Interviewer: The target is a PhoU domain-containing protein from Nitrososphaerota: MAHVAKPLDNTLEAFQNIEDAISDIRSQKNVMTNPAMISDYDKILAYLEKASDDLINAIVIFRRHEGSL

The starting antibody Fv, numbered sequentially along each chain, is: VH: QVQLQESGPGLVKPSETLSLTCAVSGYSISSGYPWGWIRQPPGKGLEWIGSIYRSGRTSYNPSLKSRVTISVDTSKNQFSLKLSSVTAADTAVYYCAGDPELRLNFDNWGQGTLVTVSS VL: QSVLTQPPSVSAAPGQKVTISCSGSSSNIGDYAVSWYQQLPGTAPKRLIYDDSYRASGIPDRFSGSKSGTSATLGITGLQTGDEADYYCGTYQSGSGFVFGGGTKLEIK

Structure prediction before any mutation:
């Protein structure tokens, strides 16, 4: 009945949360002056941006089955 | 029904900045991402320029990355392209497009606008 | 010089069938969903196929898409003169974003 789309909805929410985290981290980095912290934030952004891309791929796969779920 | 419409100058001088705006109607631009720009030189193929995501992060074609800026103005329901230091090679039809359902493709396209780079 | 290779042109008579190939690699077609676009003369591109094989809304079932390994194929049956257009494949390329194939011109006799 109503639970066909639940895994897709949860995955879309995860994508949105990661995009929000990326936004927050970029804002904090823009005002940083410590080179070591800037470098660590760049590493974190790289991981989060890859996770965002992977979630997009998962969402596409879910949507192949949107009518079946 | 999402509709996209490009606007901006049709003629740009070499070394100047090409600046285009895409107006989105029938859909709130902040409700779905990404939004992007594609161009097509006369008689040639499609070339993706770049896309912008909800976080403000952008993804740009590596061959253009140093000259491209894409931005969103949610209050006007628009997104924009700036391409700096243009040459005759940048003469093309420019399309805006979107993937608001996030399917890794472009399901909605504007009509395109020709931008000619000439003295 | 796209990383996605399409034949420059194909031709066929009305009523016939044609296929258009899109050849890539594990870093694009192999990992990511393929889409196909039709561009009629003088118009903007229109999405035909998404997610390798699903038809976009309003696209007749004589258009079909498939993928095997690192190659994708657009099939068009029952060719009509209105099918004369340029056809592009597109997908993501790891590390580079979205890429289009070089395009294939379909000529109807």
């Amino acid at each position: 009945m109503a639970h066909v789309a639940k895994p897709l909805d949860n995955t879309l929410e995860a994508f949105q949360n990661i995009e929000d985290a990326i936004s927050d981290i970029r804002s904090q980095k823009n005002v940083m002056t410590n080179p070591a912290m800037i470098s660590d934030y760049d590493k974190i952004l790289a991981y989060l941006e890859k996770a965002s891309d992977d979630l997009i791929n998962a969402i596409v796969i879910f949507r192949r089955h949107e009518g079946s779920l | 029904q999402v509709q996209l419409q490009e606007s901006g100058p049709g003629l740009v001088k070499p070394s100047e900045t090409l600046s285009l705006t895409c107006a989105v109607s029938g859909y709130s631009i902040s409700s779905g991402y990404p939004w992007g720009w594609i161009r097509q030189p006369p008689g040639k193929g499609l070339e993706w320029i770049g896309s912008i995501y909800r976080s403000g992060r952008t993804s740009y074609n590596p061959s253009l990355k140093s000259r491209v800026t894409i931005s969103v103005d949610t209050s006007k329901n628009q997104f924009s392209l700036k391409l700096s230091s243009v040459t005759a090679a940048d003469t093309a039809v420019y399309y805006c497009a979107g993937d608001p359902e996030l399917r890794l493709n472009f399901d909605n396209w504007g009509q395109g606008t020709l931008v000619t780079v000439s003295s | 010089q796209s990383v996605l290779t399409q034949p420059p042109s194909v031709s066929a008579a009305p009523g016939q069938k044609v296929t258009i190939s899109c050849s890539g690699s594990s870093s694009n077609i192999g990992d990511y969903a393929v889409s196909w676009y039709q561009q009629l003369p003088g118009t903007a591109p229109k999405r035909l196929i998404y997610d390798d094989s699903y038809r976009a809304s309003g696209i007749p079932d004589r258009f079909s898409g498939s993928k095997s390994g690192t190659s994708a194929t657009l099939g068009i049956t029952g060719l009509q003169t209105g099918d004369e257009a340029d056809y592009y494949c597109g997908t993501y390329q790891s590390g580079s974003g979205f890429v289009f194939g070089g395009g294939t011109k379909l000529e109807i006799k």

Designer: All structures and binding outcomes here are computational predictions, and none has been measured.

Interviewer: Do VH R54K, VH S55D and VL Y54P together reduce affinity for the target?

Designer: Yes, predicted affinity decreases. The VH mutations add negative charge to CDR-H2, and proline restricts the CDR-L2 backbone. Neither the starting design nor this mutant has a reliable pose, so contacts cannot explain the loss.

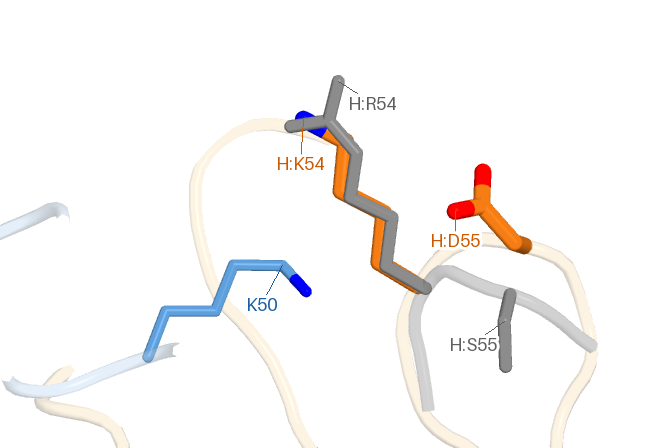
VH S55D and R54K near target K50, with the old binder overlaid on the new pose; old side chains are gray, new ones orange and target residues blue. These views use one predicted model apiece and draw its polar contacts as dashes; the text counts only contacts that most of the models share.

Interviewer: What would you expect VL D51S and Y54N to do to binding?

Designer: Probably weaken it. CDR-L2 gives up a charge and an aromatic ring for small polar groups, but the binding arrangement remains unresolved.

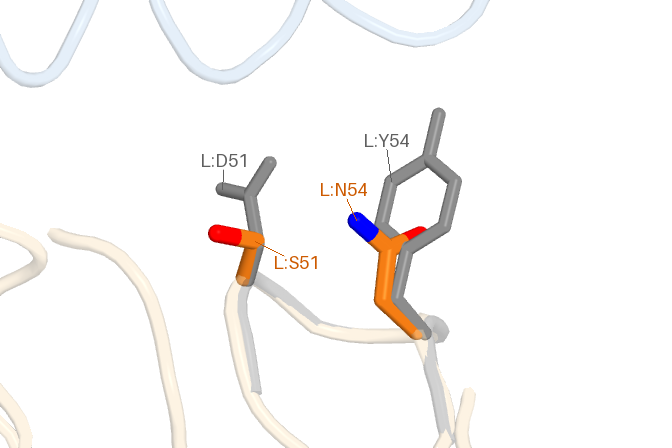
VL D51S and Y54N, with the old binder overlaid on the new pose and no target residue close enough to draw.

Interviewer: If VH Y53M, VH L104Y and VL D51Q were made, would binding suffer?

Designer: Yes, it is predicted to suffer. CDR-H2 loses a ring, CDR-H3 gains one and CDR-L2 loses a charge. Without a dependable pose, I cannot say which matters.

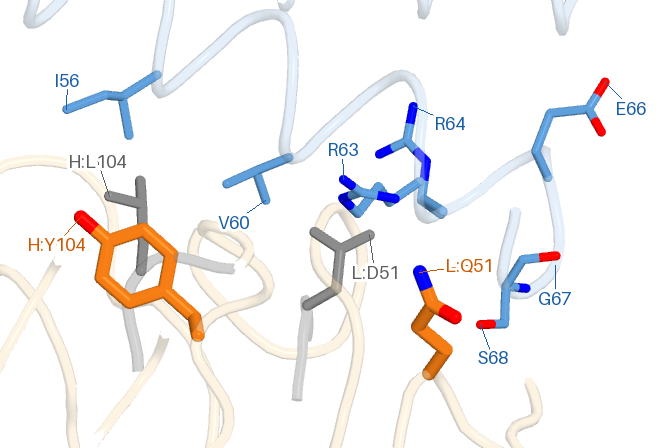
VH L104Y and VL D51Q with target I56, V60, R63, R64 and E66.

Interviewer: Is the mutant with VH R54L, VH L102F and VL Y32M a gain or a loss?

Designer: A predicted loss. All three new side chains are hydrophobic, yet the antibody still finds no clear position on the target.

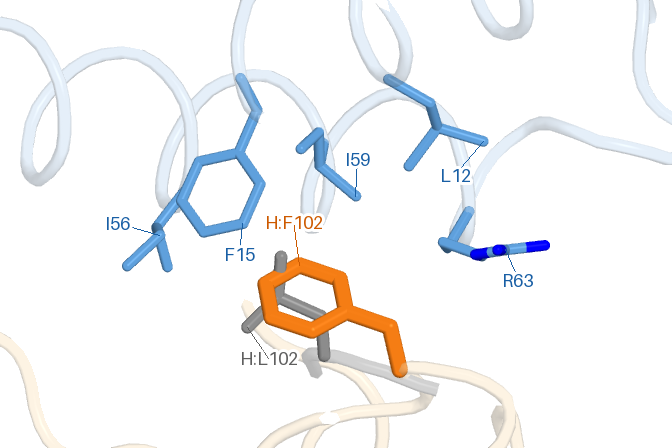
VH L102F with target L12, F15, I56, I59 and R63.

Interviewer: Would VH Y53M and R54S disrupt binding?

Designer: No, modelled binding looks about the same. Trimming these large CDR-H2 side chains leaves the pose uncertain, and the parent sequence stays.

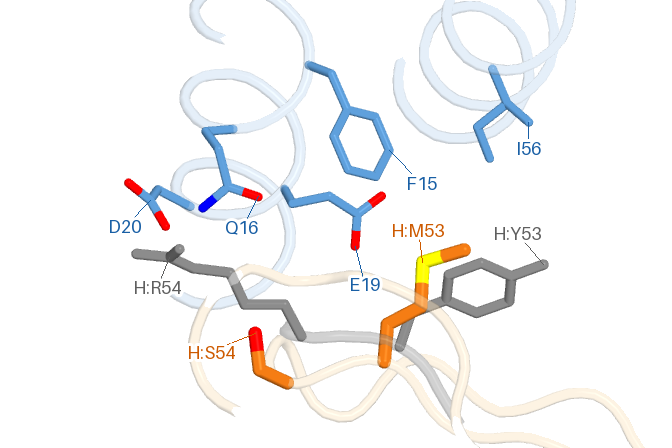
VH Y53M and R54S with target F15, Q16, E19, D20 and I56.

Interviewer: Do VH S55M and R103D reduce affinity?

Designer: Yes, computed affinity falls. One lengthens a small CDR-H2 residue and the other reverses a CDR-H3 charge, with no trustworthy contacts to interpret.

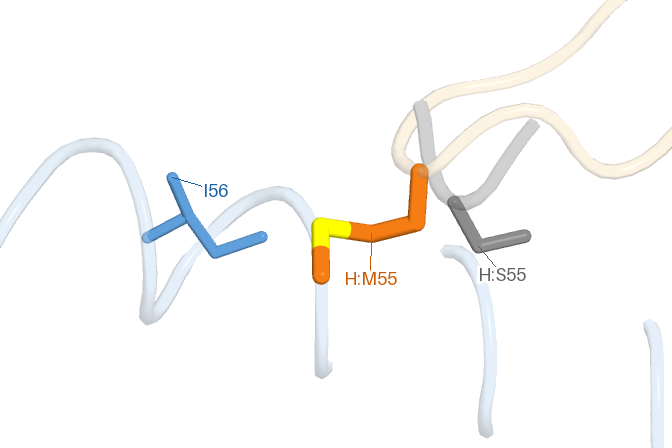
VH S55M near target I56, with the old binder overlaid on the new pose.

Interviewer: What would you expect from VL D31E and A33L?

Designer: Probably little change in predicted binding. CDR-L1 gets a longer acid and a larger hydrophobic side chain without settling the pose, so neither is kept.

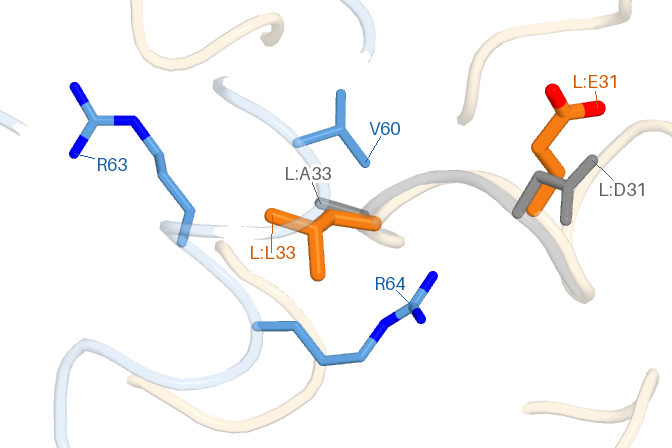
VL A33L and D31E near target V60, R63 and R64, with the old binder overlaid on the new pose.

Interviewer: With VH S55V, E101Q and L102V, would binding suffer?

Designer: Yes, according to the prediction. CDR-H2 loses a hydroxyl, while CDR-H3 loses a charge and some bulk. The placement is still too doubtful to offer a reason, and the starting design remains the parent sequence.

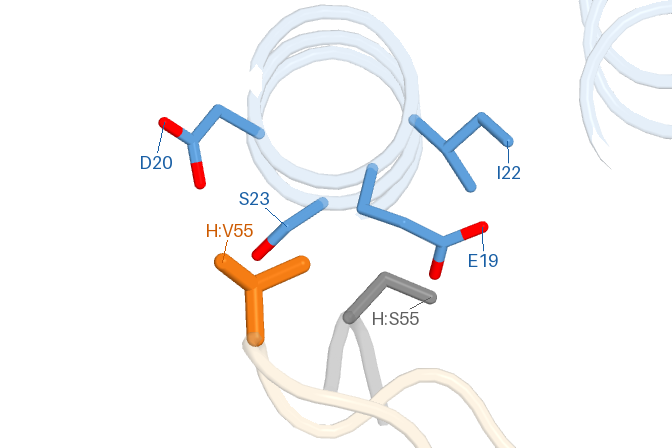
VH S55V with target E19, D20, I22 and S23.

Interviewer: Is combining VH R54K, VL A33L and VL D51S a gain or a loss?

Designer: A predicted gain, and now there is a well-defined pose. VH K54 lies against target D20 and forms a salt bridge with it. VL L33 packs against target V60, R63 and R64, while VL S51 just grazes R63.

Lysine complements the acid, and leucine can cover both valine and the hydrocarbon stems of the arginines. Each mutation has already appeared with other partners without a gain, so the benefit may depend on the combination. This becomes the parent sequence.

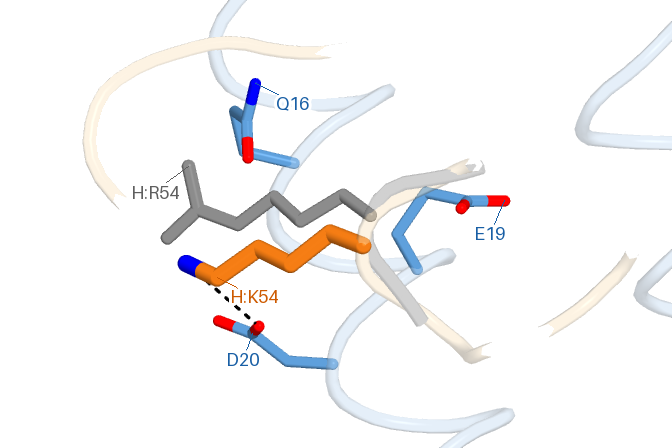
VH R54K with target Q16, E19 and D20.

Interviewer: Would VL Y54N and S94P disrupt binding?

Designer: No, they enhance modelled binding, and both are carried forward. VL Y54 donates a hydrogen bond to the backbone of target G67, whereas the shorter asparagine only brushes E66 and G67. VL position 94, in CDR-L3, has no lasting target contact either way.

Elsewhere, VH K54 gains a hydrogen bond to target Q16, which may reflect a better overall fit. VL Y54N was also in an earlier losing mutant, so I cannot call it helpful by itself.

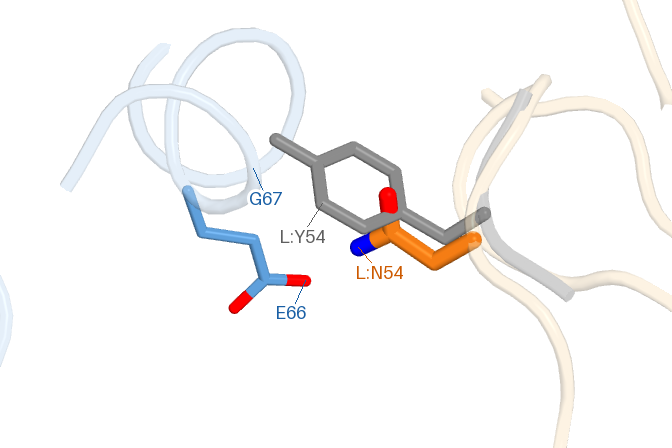
VL Y54N with target E66 and G67.

Interviewer: Do VH N105D and VL F98I reduce affinity?

Designer: No, predicted affinity increases, and both join the parent sequence. Neither position, in CDR-H3 and CDR-L3 respectively, consistently touches the target before or after. However, VH E101 gains a salt bridge with target R63, VH L102 now packs against target I56, and the VH K54 backbone hydrogen-bonds to target E19. The mutations may act indirectly, by adjusting how the loops sit.

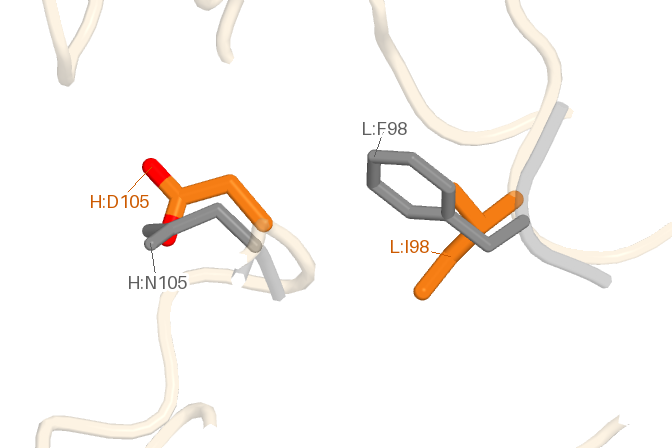
VH N105D and VL F98I, with no target residue close enough to draw.

Interviewer: What would you expect VH Y53T, VH L104T and VL G30Q to do?

Designer: Probably weaken binding a great deal, and the model loses its clear pose. In the parent sequence, VH Y53 rests on target F15 and I56, and VH L104 on target I56 and V60. VL G30 makes only a glancing contact with target R64.

Short, polar threonines plausibly cover that hydrophobic surface poorly, though replacing the glycine could also strain CDR-L1. The parent sequence stays.

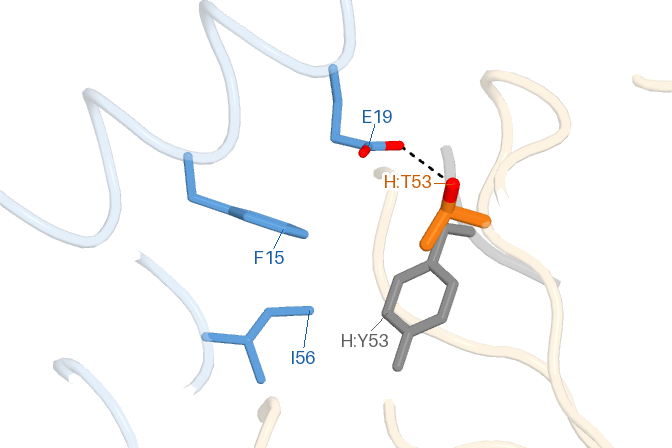
VH Y53T with target F15, E19 and I56.

Interviewer: If VH P34L, Y53M and P100N were made, would binding suffer?

Designer: No, it is predicted to improve, and all three are kept. VH M53 preserves the tyrosine's packing against target F15 but touches E19 instead of I56. VH positions 34 and 100 make no persistent target contact before or after.

CDR-H1 engages further: VH Y33 gains packing against target L12 and F15, and the VH G32 backbone hydrogen-bonds to target Q16. In exchange, the VH K54 backbone loses its bond to target E19, and VH R57 loses its salt bridge with target E19 and hydrogen bond to S52.

Removing the prolines may let the loops settle differently. VH Y53M brought no gain in earlier mutants, so the credit belongs to the set.

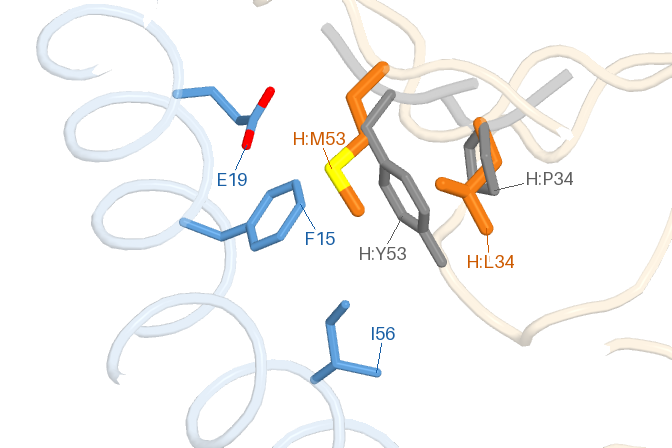
VH Y53M and P34L with target F15, E19 and I56.

Interviewer: Is the VH G32I and S55L mutant a gain or a loss?

Designer: A large predicted loss. The VH G32 backbone bond to target Q16 disappears with isoleucine. VH S55 hydrogen-bonds to target E19 through its side chain and to E19 and R26 through its backbone, while nestling against E19, I22 and S23. Leucine makes none of those bonds and simply packs against target D20 and S23.

VH K54 also loses its salt bridge with target D20 and its packing on E19. VH R57 regains target E19 and touches I22, but releases the E49 backbone. I infer that bulk displaces a close-fitting polar network. Aspartate, methionine and valine at VH 55 were also in losing mutants, though never alone.

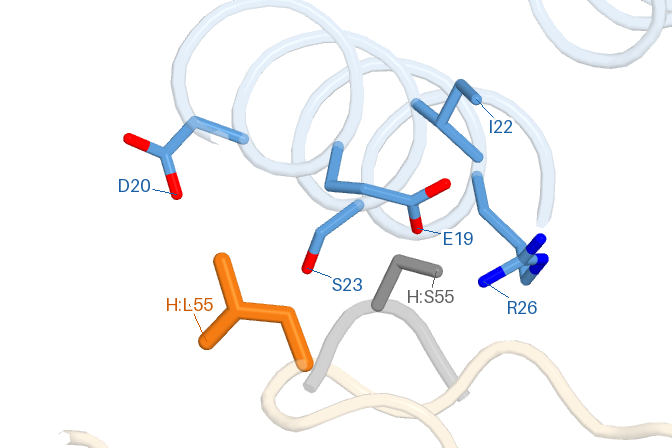
VH S55L with target E19, D20, I22, S23 and R26.

Interviewer: Would VH S30R, VH L102H and VL Y50R disrupt binding?

Designer: Yes, predicted binding is badly disrupted. VH position 30 trades a light touch on target Q16 for a salt bridge with D20. VH H102 packs against the same target residues as leucine: L12, F15, I56 and I59. VL position 50, in the framework, loses its faint contact with target E66.

VH S31 and K54 gain hydrogen bonds involving target Q16, and VH R57 regains E19. But the VH S55 backbone bond to target E19 goes, as does the VH R57 bond to the E49 backbone.

Burying a polar histidine in a hydrophobic patch may cost more than the new bonds repay. Phenylalanine and valine there were also in losing mutants, so leucine's shape may matter too, although no mutant isolates this position.

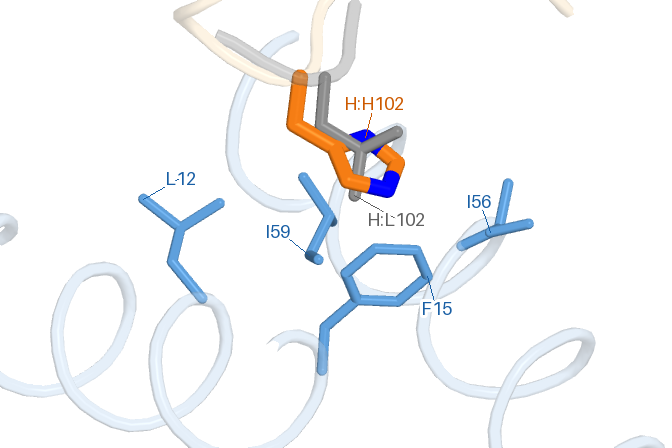
VH L102H with target L12, F15, I56 and I59.

Interviewer: Which design is best overall?

Designer: It carries VH P34L, Y53M, R54K, P100N and N105D, with VL A33L, D51S, Y54N, S94P and F98I. It has a confident modelled interface and far better predicted binding than the start: VH: QVQLQESGPGLVKPSETLSLTCAVSGYSISSGYLWGWIRQPPGKGLEWIGSIMKSGRTSYNPSLKSRVTISVDTSKNQFSLKLSSVTAADTAVYYCAGDNELRLDFDNWGQGTLVTVSS VL: QSVLTQPPSVSAAPGQKVTISCSGSSSNIGDYLVSWYQQLPGTAPKRLIYSDSNRASGIPDRFSGSKSGTSATLGITGLQTGDEADYYCGTYQPGSGIVFGGGTKLEIK

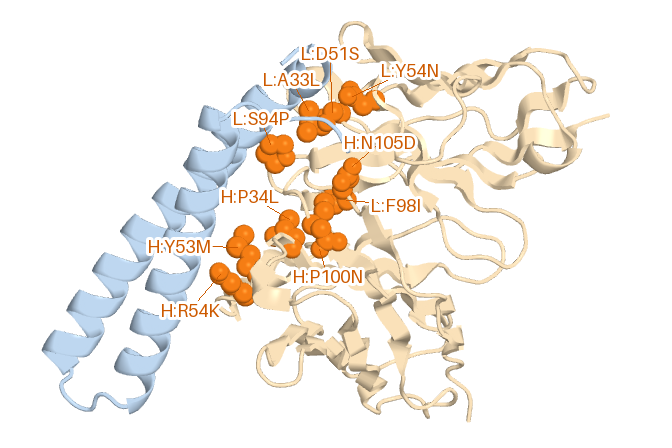
The final complex, with the target pale blue, the binder pale orange and side chains that differ from the start as orange spheres.

Interviewer: What does this target want from a binder?

Designer: The predictions favor nonpolar cover for the helical surface formed by target L12, F15, I56, I59 and V60. Leucines at VH 102, VH 104 and VL 33 provide it, along with methionine at VH 53 and tyrosines at VH 33 and VL 32.

Around that patch, they favor matching charges: VH K54 for target D20, VH R57 for target D53, VH E101 for target R63 and VH R103 for target E66, although that arginine also sits near the like-charged R63. Small residues supply close hydrogen bonds: VH G32 to target Q16, VH S55 to target E19 and R26, VH G56 to target R26, and VL S51 to target E66.

With the caution that every mutant combines changes, the predictions argue against bulk at VH 32 and 55, polar replacements at VH 53, 102 and 104, and adding salt bridges at the expense of the existing fit.